The target is a PRC-barrel domain-containing protein from Bacillota.

Target sequence: MKKASEFIGLPVMSKVSGKKIAVIKDLVFSRNKFRILALMTHEGSVFKEAKIIKYKNIISVGKDAIIVNKENVIESAANIPEIFELIKERKKIIGEDVITEAGENIGIIKDIIIDEDNGKVLGFILSDGLIQDIMDGRNVLPYIYGITFGKDALMISNEIKTEFDKNKEYFKKLLELEQ

Starting minibinder sequence: SKLQELNERNAKIQTSLLQAAARQFGLPPPEPAMVFPMPPDALLVWIKFYKEVAKLLYRGAKKSGASKELIDQYKEVIKQADELAKEVKELAAQ

Predicted structure:
Amino acid sequence: MKKASEFIGLPVMSKVSGKKIAVIKDLVFSRNKFRILALMTHEGSVFKEAKIIKYKNIISVGKDAIIVNKENVIESAANIPEIFELIKERKKIIGEDVITEAGENIGIIKDIIIDEDNGKVLGFILSDGLIQDIMDGRNVLPYIYGITFGKDALMISNEIKTEFDKNKEYFKKLLELEQ
Amino acid sequence: SKLQELNERNAKIQTSLLQAAARQFGLPPPEPAMVFPMPPDALLVWIKFYKEVAKLLYRGAKKSGASKELIDQYKEVIKQADELAKEVKELAAQ
């Protein structure tokens, strides 16, 4: 598993030529499908179209590089309606609040845990909404059925919060192993 | 129902993993994991998450020279996660 932040700045290497063909600029997430649909290689502007690599066209995601077959995996986002609309929305997941059905804020999303094999979200790395590191606030919220993205927050049930609280010390140890 | 049985096995696998982690890190024994009634697609994501956690803990335990019993417990969790995932996929294909 890999953090979403660890994709940014990775080189994309062609298997066929051995050449670096791009650098990852951003991720295209589907909030409805809870997965990465594409990796953005070129941001769009008035003068240039956004370009992406569909996640399904990645051969492997390594520690230091992303491997694809050849340069033709880079394509215009404008030709892919679902991806184009997600890019236009410009909504970020990192920085959003996590709120219970009872209205309790349990943190903000600092990062996203990804299954690099298929781009699915496995979980979220949270803080308790505090800027101060002395609060020791980083927790892992595993992907759980019944989580929804609202307009301005990730919504979870009270049952999910209860299970999260039981296991947060184990997940803190997990984050230490990822280092 | 079969789906309910698969969700219950997932909670048991999670509990076994956290019991092993408690031994490795010197933490209090965990409470049994809650059973969440998940549809097959969500259950597969959950199984994969805990399998990946188990693989990290297994590697950490080997690197630190943990007992064979602890290492074997992580291997068993990984095996059970793979078996459970296979059964969930078979159910979803019906």

The structures and binding effects described here are presumably reasonable guesses from computation, and none has been measured.

## Round 1: position 38

With phenylalanine in place of the binder's Met38, the predicted interaction loses strength against the starting design, our first baseline. Met38 sits in a loop and rests against the target's Tyr145. The variant cannot be placed reliably, so its contacts offer no explanation. One possibility is that flexible methionine adapts to the tyrosine in a way that a rigid ring cannot. Met38 stays.

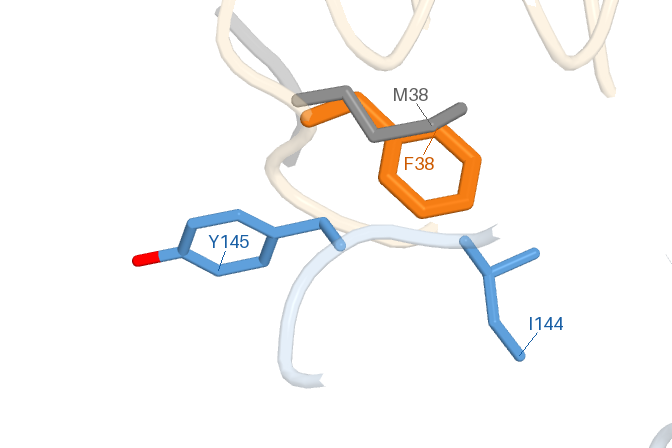
Phenylalanine (orange) in place of the binder's Met38 (gray), with the target's Ile144 and Tyr145 in blue. Each close-up shows one of several predicted models, with close polar atoms joined by dashes; the description keeps to bonds found in a majority of the models.

## Round 2: position 49

The predicted effect of tryptophan in place of the binder's Phe49 is strongly detrimental. From helix 2, Phe49 reaches into a hydrophobic cluster formed by the target's Leu122, Val140, Pro142 and Phe171. Where tryptophan would sit is uncertain. Both side chains are aromatic, so the loss suggests that this site is sensitive to size and shape. The baseline is unchanged.

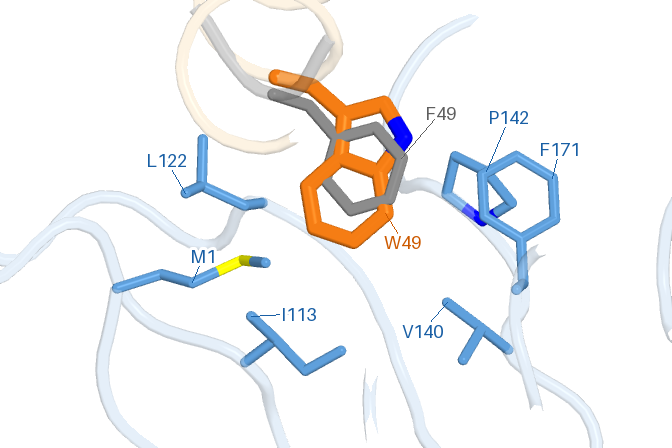
Tryptophan in place of the binder's Phe49, with target residues including Leu122, Val140, Pro142 and Phe171.

## Round 3: position 53

As a result of phenylalanine in place of the binder's Val53, a great deal of predicted affinity is gained. Position 53 lies one turn along helix 2 from Phe49, and both the old and new side chains touch the target's Leu174. Elsewhere, the binder's Leu18 picks up a contact with the target's Asn167.

Since the partner at position 53 stays the same, the likely explanation is that the larger ring fills hydrophobic space that valine leaves open. The Phe53 variant becomes the baseline.

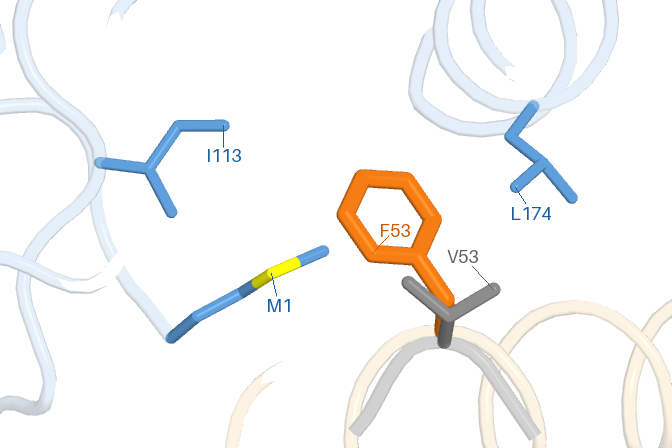
Phenylalanine in place of the binder's Val53, with the target's Met1, Ile113 and Leu174.

## Round 4: position 49

As long as it carries isoleucine in place of Phe49, the binder is expected to underperform the baseline by a wide margin. Phenylalanine's contacts with the target's Leu122, Val140, Pro142 and Phe171 give way to an arrangement too uncertain to read. Isoleucine is very hydrophobic, but its short, branched shape probably cannot cover the same surface as a flat ring. We keep Phe49.

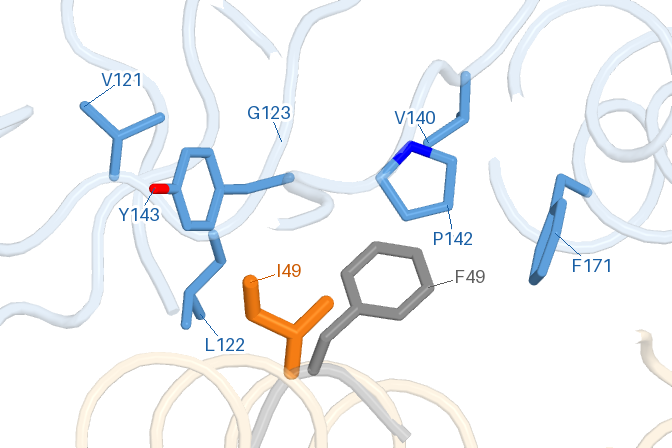
Isoleucine in place of the binder's Phe49, overlaid on the earlier design's pose, with target residues including Leu122, Val140, Pro142 and Phe171.

## Round 5: position 45

Glutamine in place of the binder's Val45 is evaluated for its effect on binding, and the prediction is unfavorable. Valine, on helix 2, lies against the target's Leu122 and Tyr143. Glutamine instead meets the target's Lys120 and forms a hydrogen bond to the backbone of its Val121.

A polar group must shed water to bond across an interface, so its net gain is often small. Here it apparently fails to repay the lost hydrophobic packing, and Val45 is retained.

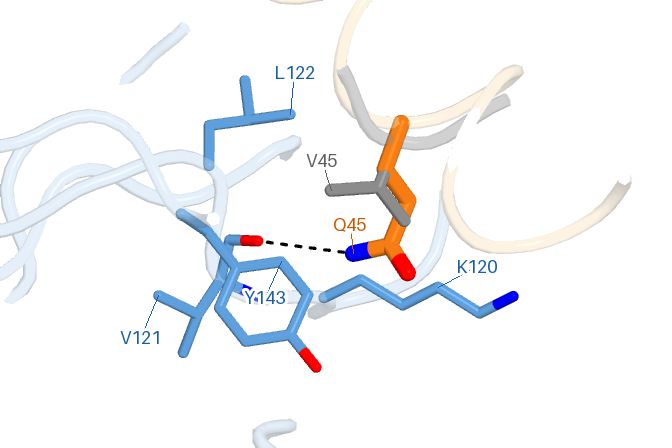
Glutamine in place of the binder's Val45, with the target's Lys120, Val121, Leu122 and Tyr143.

## Round 6: position 31

With valine in place of the binder's Glu31, the modelled interaction loses much strength against the baseline. This loop glutamate only grazes the target's Lys166. Valine makes fuller contact with that lysine and adds a hydrogen bond from its backbone to the target's Asn167, while the binder's Trp46 gains contact with the target's Tyr143.

These added contacts do not explain the loss. Glutamate may offer a useful attraction to the positive lysine, or valine may favor a different loop shape. The edit is dropped.

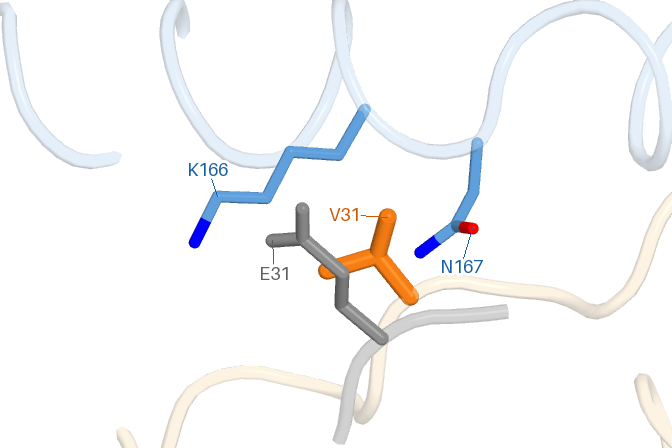
Valine in place of the binder's Glu31, with the target's Lys166 and Asn167.

## Round 7: position 52

The computed effect of arginine in place of the binder's Glu52 is severely detrimental to binding. Glu52, on helix 2, touches the target's Met1 and hydrogen-bonds to its backbone. No dependable placement emerges for arginine. The edit reverses the charge and exchanges a hydrogen-bond acceptor for a longer donor, which plausibly disrupts that pairing. Glu52 remains.

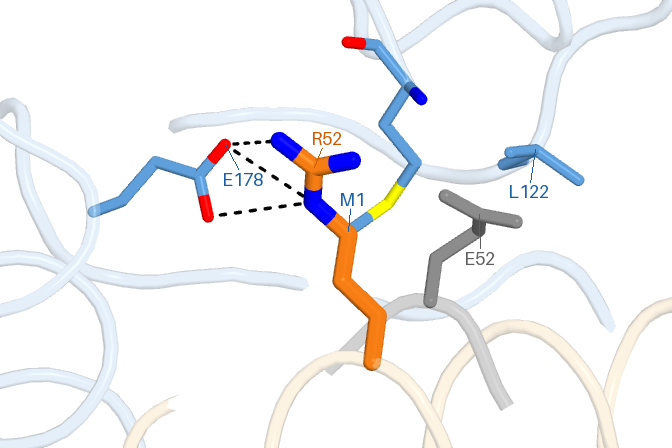
Arginine in place of the binder's Glu52, with the target's Met1, Leu122 and Glu178.

## Round 8: position 49

As a result of valine in place of the binder's Phe49, much predicted affinity is lost. The baseline's ring spans the target's Leu122, Val140, Pro142 and Phe171, whereas valine's contacts are unresolved. Being smaller even than isoleucine, it would presumably leave much of that site empty. The baseline holds.

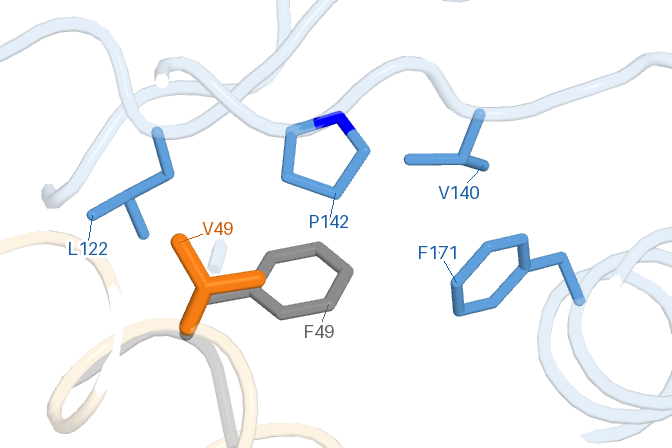
Valine in place of the binder's Phe49, with the target's Leu122, Val140, Pro142 and Phe171.

## Round 9: position 49

As long as methionine in place of Phe49 is included, the binder is predicted to fall far short of the baseline. Again, no trustworthy arrangement replaces the ring's contacts with the target's hydrophobic cluster. A larger aromatic, two branched side chains and now a flexible one all fare poorly, from which we infer that the site favors phenylalanine's particular shape. Phe49 is carried forward.

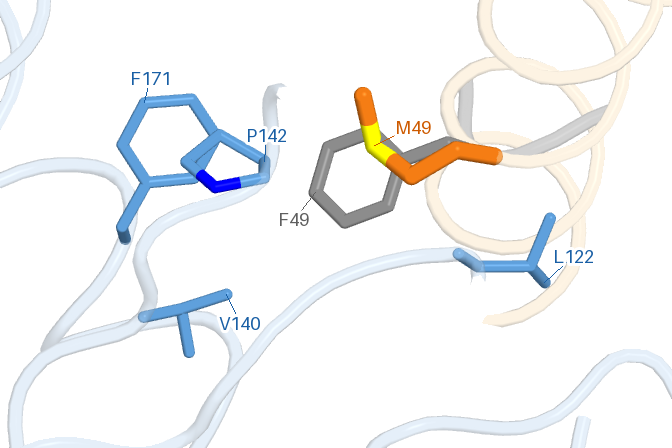
Methionine in place of the binder's Phe49, with the target's Leu122, Val140, Pro142 and Phe171.

## Round 10: position 56

Isoleucine in place of the binder's Leu56 is assessed for its effect on binding, and the prediction is neutral. Leucine, on helix 2, contacts the target's Met1 and Glu178. Isoleucine keeps Glu178 but trades Met1 for the target's Leu174 and Leu177, while the binder's Leu57 loses its own contact with Leu177. The gains and losses seem to cancel, and the baseline keeps Leu56.

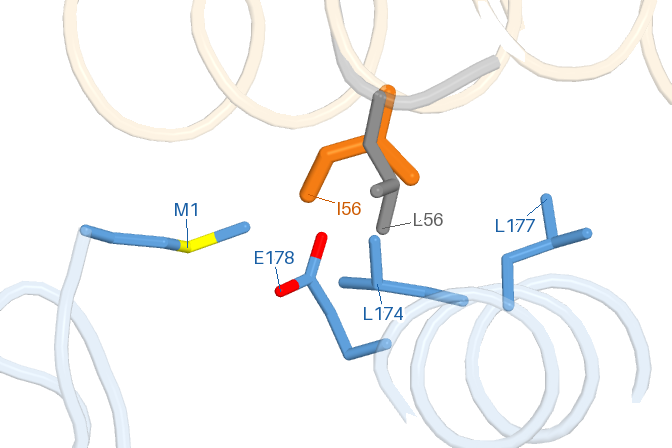
Isoleucine in place of the binder's Leu56, with the target's Met1, Leu174, Leu177 and Glu178.

## Round 11: position 18

With tryptophan in place of the binder's Leu18, the predicted interaction is far weaker than the baseline's. Leucine, on helix 1, sits against the target's Asn167 and Tyr170. Tryptophan keeps both partners, hydrogen-bonds to Asn167 and also reaches the target's Phe171.

However, the binder's Phe36 loses contact with the target's Ile144, as does the binder's Leu57 with the target's Leu177. The bulky ring may gain local contacts at the expense of the overall fit. Leu18 stays.

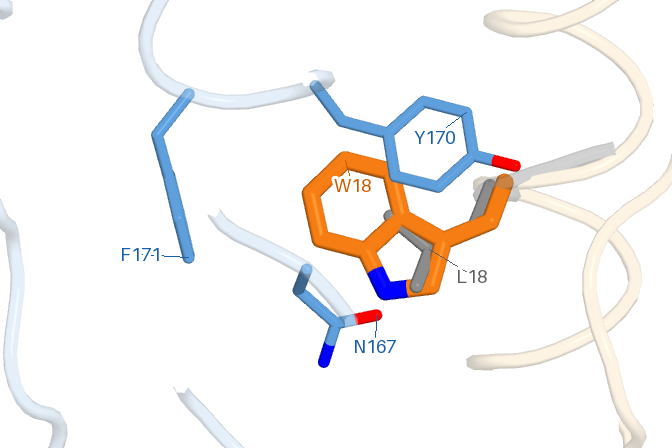
Tryptophan in place of the binder's Leu18, with the target's Asn167, Tyr170 and Phe171.

## Round 12: position 57

The predicted effect of glycine in place of the binder's Leu57 is strongly favorable. Leucine, on helix 2, leans on the target's Leu177, while glycine only brushes that residue and the target's Leu174. The gains appear on helix 1, where the binder's Leu17 now meets the target's Leu174, and the binder's Ala21 meets both Tyr170 and Leu174 of the target.

Glycine usually destabilizes a helix, but removing this side chain seems to let the neighboring helix settle against the target. This variant, carrying Phe53 and Gly57, becomes the baseline.

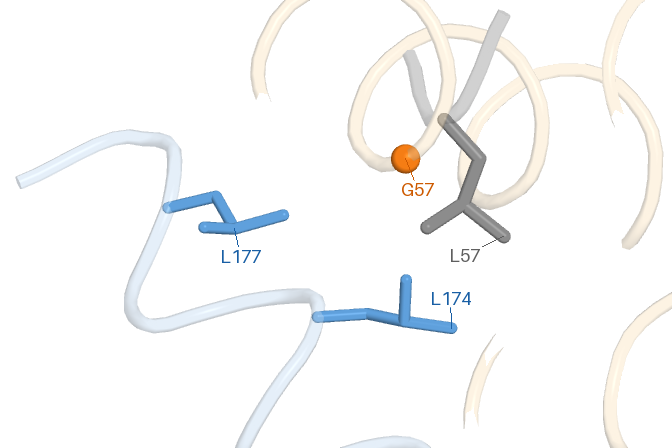
Glycine in place of the binder's Leu57, with the target's Leu174 and Leu177.

## Round 13: position 21

As a result of serine in place of the binder's Ala21, predicted affinity is neither gained nor lost to any clear degree. Both small residues fit against the target's Tyr170 and Leu174 from helix 1, and serine adds a hydrogen bond to the backbone of that tyrosine. The bond may just offset the cost of taking a hydroxyl out of water. Ala21 is kept.

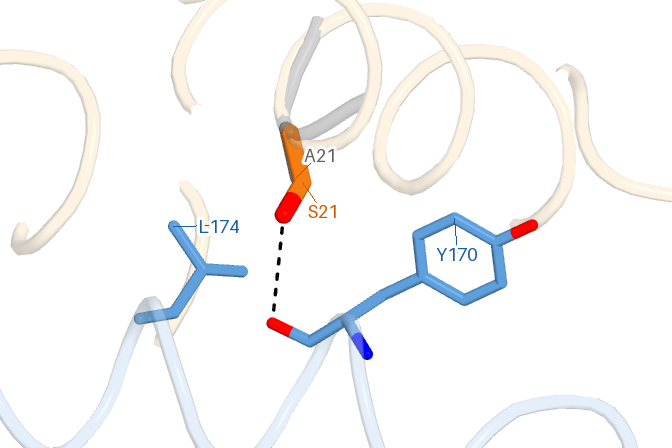
Serine in place of the binder's Ala21, with the target's Tyr170 and Leu174.

## Round 14: position 50

As long as it carries histidine in place of Tyr50, the binder is expected to outbind the baseline. This helix 2 tyrosine touches the target's Phe171 in the starting design, but has no consistent target partner in the current baseline. Histidine makes only glancing contact with Phe171, and the binder's Met34 gains contact with the target's Glu159.

The local contacts hardly explain the gain, though a smaller ring may ease the fit nearby. His50 joins Phe53 and Gly57 in the baseline.

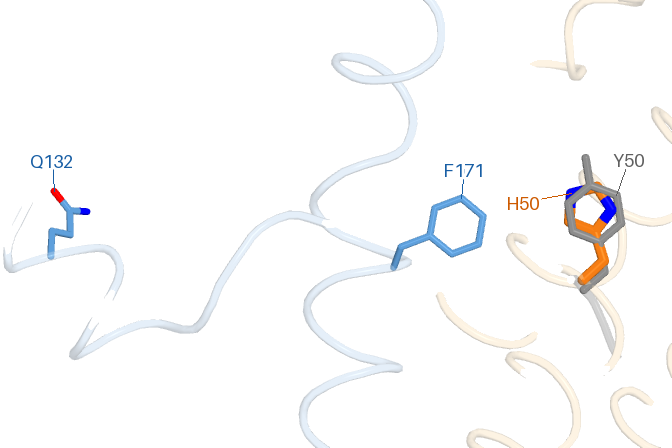
Histidine in place of the binder's Tyr50, with the target's Gln132 and Phe171.

## Round 15: position 28

Valine in place of the binder's Pro28 is evaluated for its effect on binding, and the computed verdict is neutral. Either residue hydrogen-bonds to the target's Tyr170 through the backbone of the binder's loop, which probably explains why this side-chain exchange matters so little. Pro28 stays.

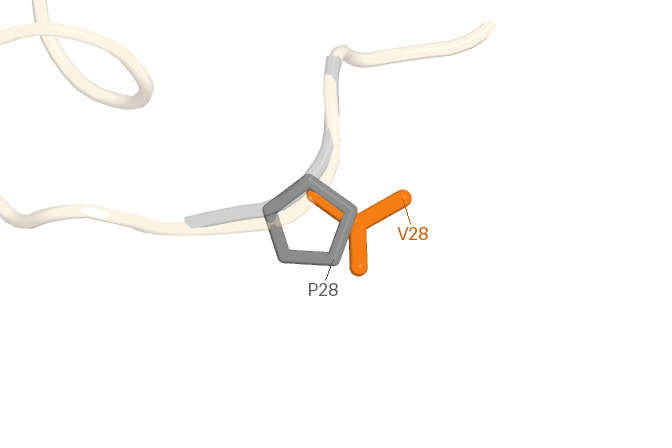
Valine in place of the binder's Pro28, with no target residue near enough to be drawn.

## The resulting design

The best design in the series has phenylalanine in place of Val53, glycine in place of Leu57 and histidine in place of Tyr50. Its predicted binding is far better than that of the starting design, and its interface is modelled with confidence.

Final sequence: SKLQELNERNAKIQTSLLQAAARQFGLPPPEPAMVFPMPPDALLVWIKFHKEFAKLGYRGAKKSGASKELIDQYKEVIKQADELAKEVKELAAQ

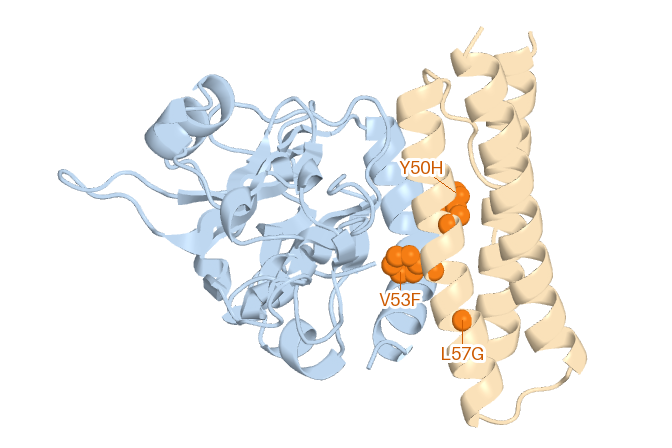
The final complex, with the target in pale blue, the binder in pale orange and the side chains that differ from the start as orange spheres.

## What this target wants from a binder

The predictions favor a hydrophobic center on the binder's helix 2. Phenylalanine is preferred at position 49, facing the target's Leu122, Val140, Pro142 and Phe171. It is also favored at 53, where in the final design it touches the target's Met1, Ile113, Val140, Phe171, Leu174 and Leu175. Around this center, the preferred binder residues are valine at 45, leucine at 18, methionine at 38 and glutamate at 31 and 52. The binder's Lys48 forms modelled salt bridges with the target's Asp115 and Asp117, although no edit tests their value.

Less bulk is favored at binder positions 50 and 57, with glycine at 57 apparently helping helix 1 reach the target's Tyr170 and Leu174. Binder positions 21, 28 and 56 each tolerate the one alternative tried.

The predictions argue against replacing the binder's Phe49, putting bulky rings at 18 or 38, trading hydrophobic packing for a hydrogen bond at 45, or giving up the glutamates at 31 and 52. They favor side chains that fit the interface as a whole, even when an alternative makes more contacts locally.